Nanobody substitutions against a DUF6455 protein

The target, a DUF6455 domain-containing protein from Roseobacteraceae, offers a mostly helical site where aromatic and aliphatic side chains lie among charged ones. A binder must cover nonpolar surface without stranding charges away from water. All structures and binding effects here are computed, not measured.

Target: MGHRIALGCPELHFWLNRSVARAMGVNLSEAMADGELTAQGYAEMVTRCRQCTQVTQCQHWLSQASSQEAPPEHCLNAKEMARLKH

Starting nanobody: EVQLVESGGGLVRAGGSLRLSCAASLRTFSIRIQDMGWFRQDPGKEREFVAAIDWSSGDTSYPDSVKGRFTISKDNARNAVYLQMNNLKPEDTAVYYCAVLAIDYARSLEKGYWGQGTQVTVSS

The predicted pose of the binder on its target:
């Protein structure tokens, strides 16, 4: 039986943030290894994702995605994702 | 459909080292690991990201608080991840949780799974 996760749960949003990026073809770990994303920048992306009120909509977007050109319209990390995608 | 078994926690003096292990049991052929990693939690605080490794590329991620002291590594054959923790400080005292992001291609389902946690205590 899974635990109910409160809005803003860091472990949920850590994975959600990485999943959205991956669906766009952006690997956040690779971006950090390449120096395109700092440790602080990564932490800010997770924090920004935790402020999102549209988690269900994001999960629907992910369920439809095998490859996407842009993040969901509501995504608070849209600018950073676009920057990292090139 | 993923079970995680953690080990390696314990009590250690400041400046010491510990190695945590976590093995994932995948219950069907259609499940693939995307990422594995570690989080930690102090009593009364939120879980803090500690380390992650991208399963296919092997690229790693760390917050500034542990960078240079902690190293995550993987064993593909065992679906296992390890956290080498060096130069431990009392501030590193926490319950450490293994986490995995996996995708089930037969169901088109991506889901996060968590271990039960292992206590790490660093004494002065």
């Amino acid at each position: 039986m899974g635990h109910r996760i409160a809005l803003g749960c860091p472990e949920l949003h850590f994975w959600l943030n990485r999943s959205v990026a991956r669906a766009m073809g952006v690997n956040l770990s690779e971006a950090m290894a390449d120096g395109e994303l700092t440790a602080q920048g990564y932490a800010e992306m997770v924090t920004r994702c935790r402020q999102c009120t549209q988690v269900t909509q994001c999960q629907h977007w992910l369920s439809q995605a095998s490859s996407q050109e842009a993040p969901p319209e509501h995504c608070l990390n849209a600018k950073e994702m676009a920057r990292l995608k090139h | 459909e993923v079970q995680l078994v953690e080990s390696g926690g314990g009590l250690v003096r400041a400046g010491g080292s510990l190695r945590l292990s976590c093995a994932a049991s995948l219950r069907t052929f259609s499940i693939r690991i995307q990422d594995m990693g570690w989080f930690r939690q102090d009593p009364g605080k939120e879980r803090e990201f500690v380390a992650a490794i991208d399963w296919s590329s092997g690229d790693t991620s760390y917050p500034d608080s542990v960078k240079g002291r902690f190293t995550i590594s993987k064993d593909n054959a065992r679906n296992a991840v390890y956290l080498q923790m060096n130069n431990l400080k009392p501030e590193d005292t926490a319950v450490y949780y293994c986490a995995v992001l996996a995708i089930d291609y037969a169901r088109s389902l991506e889901k996060g799974y968590w271990g039960q946690g292992t206590q790490v205590t660093v004494s002065s």

Numbering is sequential along each chain, not an antibody scheme. Substitutions are always in the binder, and each variant is compared with the working design, the best so far.

1. Problem: Q34 in CDR1 packs on target R22. What's the likely effect of Q34Y? Solution: Likely a loss in binding. The variant has no reliable pose, so the cause is uncertain; a rigid ring may fit poorly beside the arginine.

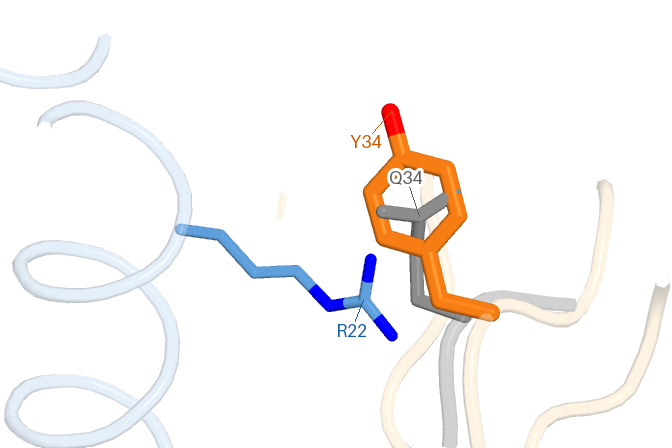
Q34Y beside target R22, with the old side chain gray, the new one orange and target residues blue. In every panel, a dashed line is a polar contact in that particular model; the discussion ignores those that don't recur across predictions.

2. Problem: L109 in CDR3 makes no steady target contact. Is L109N likely to strengthen binding? Solution: No, it probably weakens it. The complex cannot be modelled with confidence, and the old contacts offer no explanation.

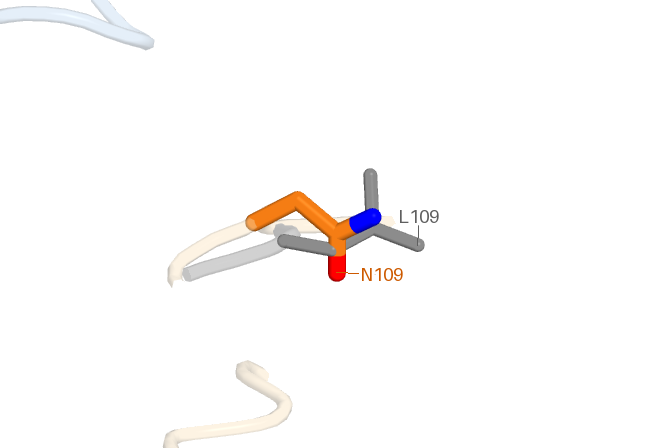
L109N laid onto the earlier pose, with no target residue close enough to draw.

3. Problem: G37 in CDR1 grazes target W15, while S61 in CDR2 hydrogen-bonds to target S29 and packs on target M32. How would G37V+S61L change the interaction? Solution: It is predicted to weaken it. No dependable pose emerges. Added bulk at either position, or the missing hydroxyl, could be responsible.

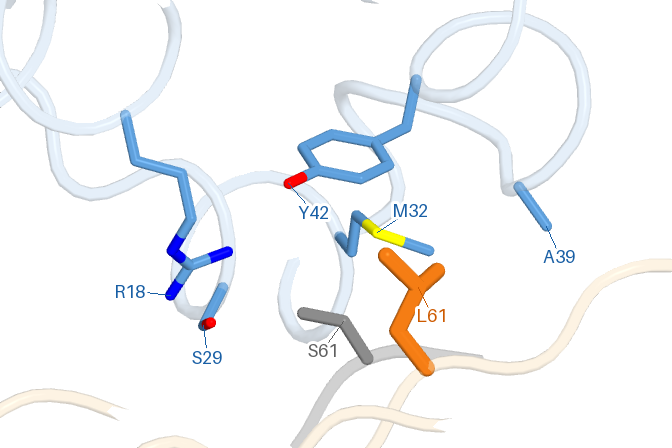
S61L with target R18, S29, M32, A39 and Y42.

4. Problem: A99 in CDR3 rests against target W15. What's the likely effect of A99I? Solution: Binding likely falls. The binder's placement becomes uncertain, perhaps because a branched side chain overfills the space beside the tryptophan.

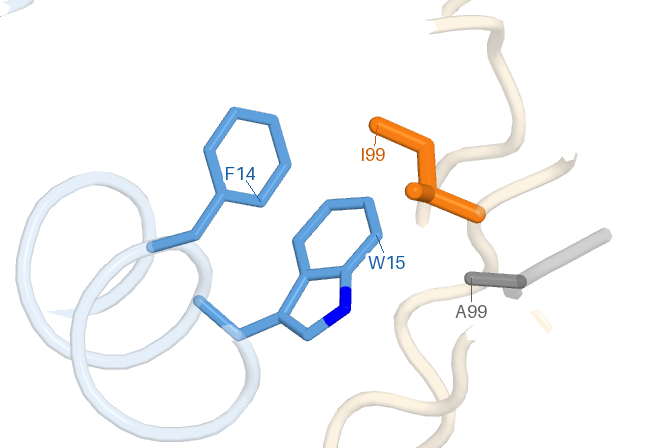
A99I with target F14 and W15.

5. Problem: In CDR3, E110 hydrogen-bonds to target S19 and G112 brushes target W15. Is E110W+G112E likely to strengthen binding? Solution: Yes, likely. W110 keeps a hydrogen bond to S19 and packs on target L12, W15, L16, S19, Q59 and L62. E112 packs on target L12 and W15 and hydrogen-bonds to the latter. Covering this nonpolar patch plausibly outweighs losses elsewhere, including binder E46's salt bridge to target R50. The pair enters the working design.

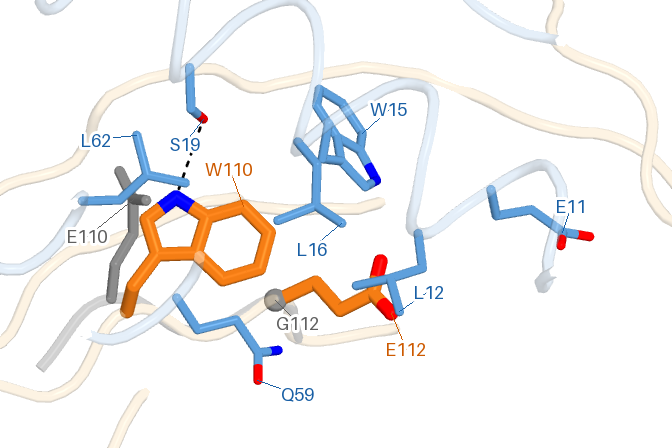
E110W+G112E with target E11, L12, W15, L16, S19, Q59 and L62, the old binder laid onto the new pose.

6. Problem: S57 in CDR2 only just reaches target N27. How would S57T change the interaction? Solution: It likely wouldn't change it. T57 makes no steady contact, so its extra methyl seems to have little to act on. S57 stays.

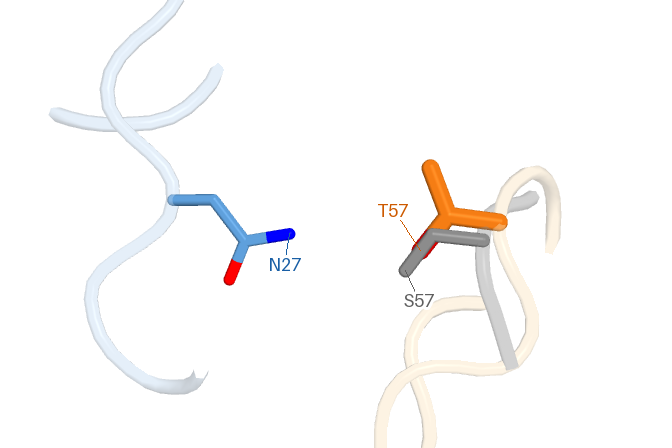
S57T near target N27.

7. Problem: W110 and E112 cover the patch around target L12 and W15, hydrogen-bonding to target S19 and W15 respectively. What's the likely effect of W110F+E112G? Solution: Likely a large loss in binding. No trustworthy pose remains. Phenylalanine lacks the indole NH and glycine has no side chain to pack, but their effects cannot be separated.

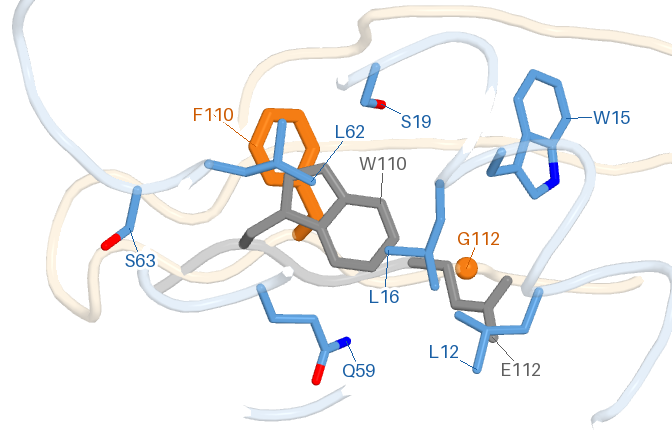
W110F+E112G with target L12, W15, L16, S19, Q59, L62 and S63.

8. Problem: W110 spans the target surface from L12 to L62. Is W110V alone likely to strengthen binding? Solution: No, probably neutral. V110 packs on target L62 and S63 and makes backbone hydrogen bonds with target Q59, while binder S108 and L109 gain contacts. These may offset the missing ring, so tryptophan appears replaceable, although the working design keeps it.

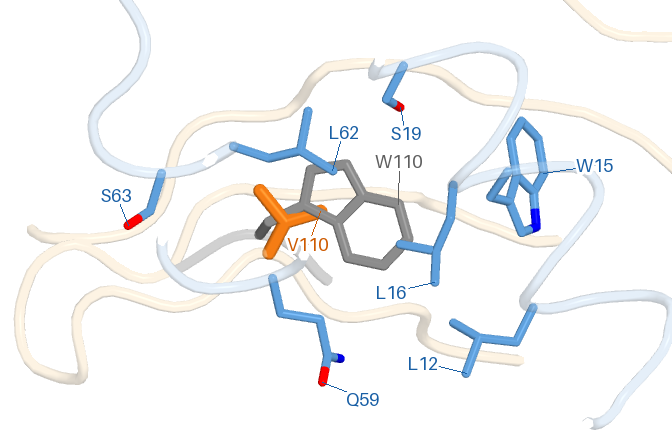
W110V with target L12, W15, L16, S19, Q59, L62 and S63.

9. Problem: D59 in CDR2 hydrogen-bonds to target N27 but lies near the like charge of target E30. L101 in CDR3 packs on target W15. How would D59Y+L101F change the interaction? Solution: It is expected to weaken it greatly. Y59 packs on target S29 and E30, and F101 on W15, but binder W110 loses target L12, W15 and L16. One or both rings may push the binder off that patch.

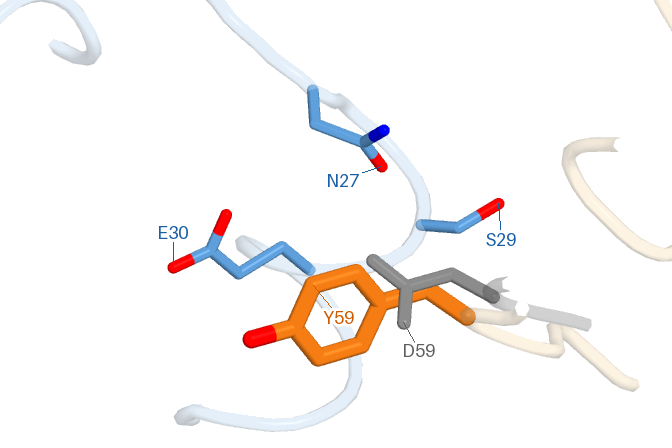
D59Y with target N27, S29 and E30.

10. Problem: D35 in CDR1 packs on target W15 and forms salt bridges with target R18 and R22. Y105 in CDR3 packs on target A65. What's the likely effect of D35L+Y105R? Solution: Likely a steep drop in binding. The model finds no convincing pose. Leaving the arginines without this acidic partner is a plausible cause, though Y105R may contribute.

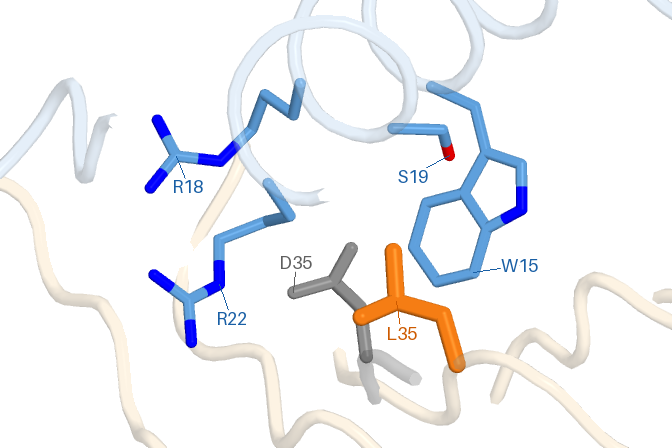
D35L with target W15, R18, S19 and R22.

11. Problem: D59 still sits by target N27 and E30, and L101 against target W15. Is D59T+L101T likely to strengthen binding? Solution: Yes, a gain is likely. T59 hydrogen-bonds to E30, T101 still packs on W15, and binder S108 and L109 engage the target around H60. Relief of charge repulsion may help, but D59Y also removed that charge, so compact size may matter too. Both substitutions are carried forward.

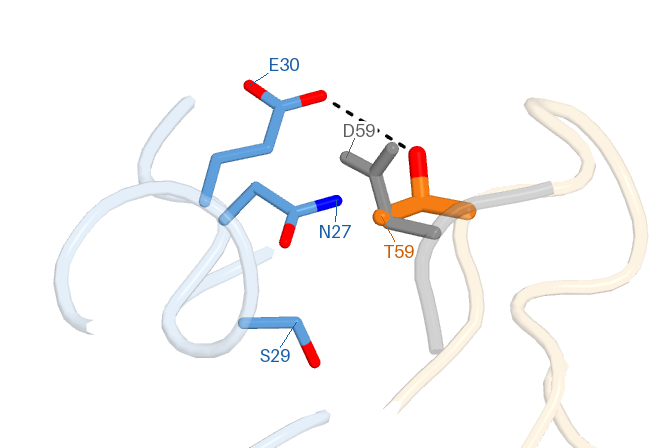
D59T with target N27, S29 and E30.

12. Problem: L109 now packs on target Q59 and H60. How would L109I change the interaction? Solution: Probably very little. I109 touches the same residues, suggesting that either aliphatic shape serves. L109 stays.

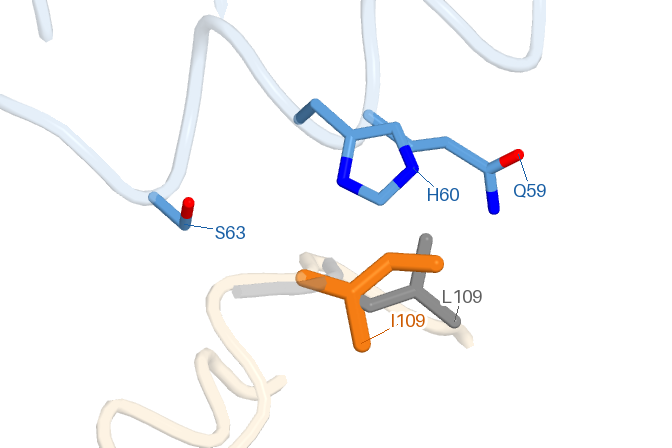
L109I with target Q59, H60 and S63.

13. Problem: D35 packs on target W15 and pairs with target R18 and R22, while S61 hydrogen-bonds to target R18 and S29. What's the likely effect of D35I+S61G? Solution: Likely a large loss in binding. I35 packs on W15 and R22 without salt bridges, and G61 hardly reaches S29. Packing apparently cannot replace these polar links, though neither substitution is tested alone.

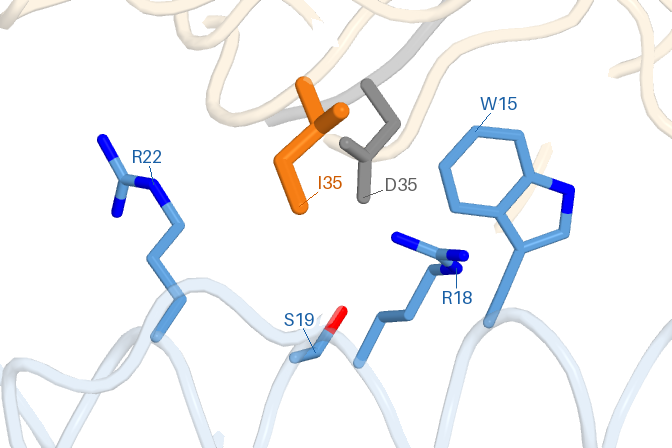
D35I with target W15, R18, S19 and R22.

14. Problem: M36 in CDR1 barely contacts target W15. Is M36G likely to strengthen binding? Solution: Yes, likely. G36 is just as marginal a contact, but binder D35 gains packing on target R18 and binder E112 regains it on target W15. The benefit seems indirect, perhaps from extra room or backbone freedom. G36 joins the working design.

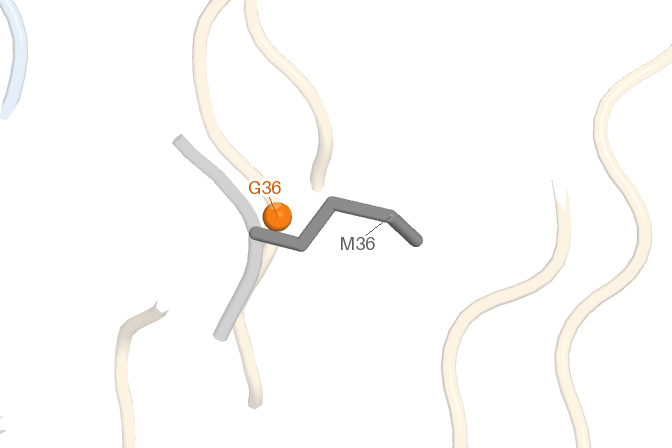
M36G, with no target residue close enough to draw.

15. Problem: R107 in CDR3 grazes target H60. How would R107N change the interaction? Solution: It likely makes no real difference. N107 is equally peripheral, so the charge here seems unimportant. R107 stays.

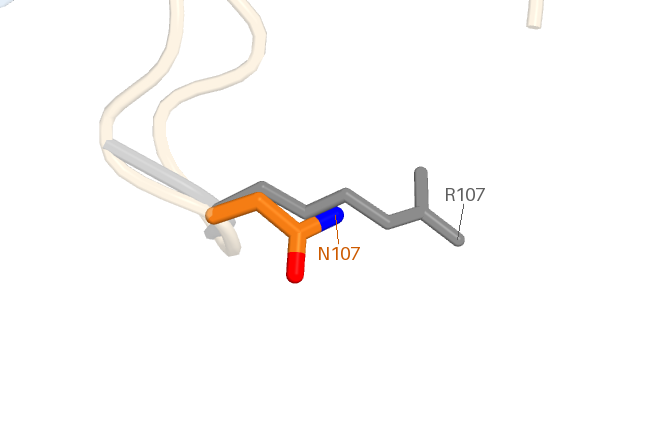
R107N, with no target residue within drawing range.

16. Problem: G36 lightly touches target W15, as Y105 does target S63. What's the likely effect of G36A+Y105F? Solution: Likely a loss in binding. Both contacts stay faint, and binder D35 loses its packing on target R18. That fits a preference for glycine at 36, but the missing tyrosine hydroxyl could also matter.

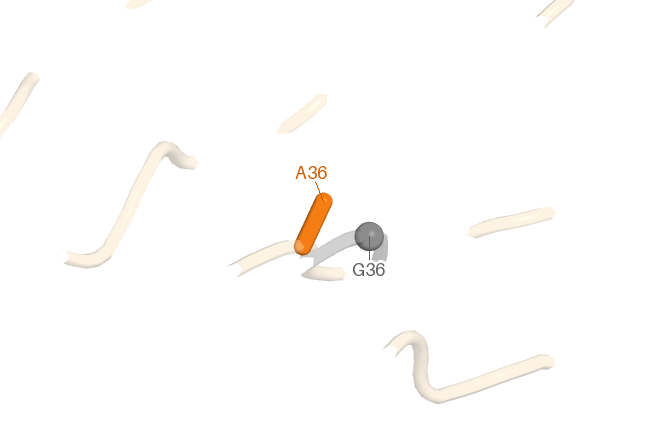
G36A, with no target residue near enough to show.

The best design is variant 14, carrying M36G+D59T+L101T+E110W+G112E. It is predicted to bind far better than the start, with moderate confidence in its interface.

Final nanobody: EVQLVESGGGLVRAGGSLRLSCAASLRTFSIRIQDGGWFRQDPGKEREFVAAIDWSSGTTSYPDSVKGRFTISKDNARNAVYLQMNNLKPEDTAVYYCAVTAIDYARSLWKEYWGQGTQVTVSS

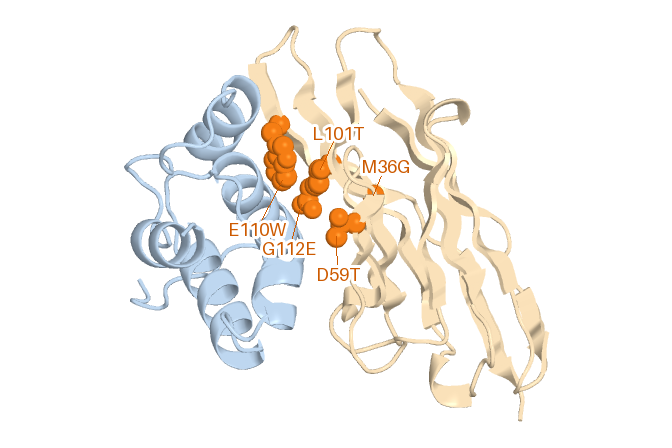
The final complex, with the target pale blue, the binder pale orange and substituted side chains as orange spheres.

The predictions favor a binder that surrounds target W15 without crowding it, using D35, F39, A52, A99, T101, W110 and E112. Framework F39 and F49 also cover target F14. Position 110 suits a hydrophobic side chain, tryptophan or valine, with E112 alongside, and position 109 suits leucine or isoleucine against target Q59.

On the polar side, the predictions favor acidic D35 and D54 facing the target's R18 and R22, and the hydroxyl of S61 near target S29. They also favor glycine at 36 and compact threonines at 59 and 101, the latter tested only together. They argue against tyrosine at 34, isoleucine at 99 and asparagine at 109. On evidence from paired substitutions alone, they also discourage removing D35's charge, replacing S61, putting rings at 59 and 101, or combining F110 with G112.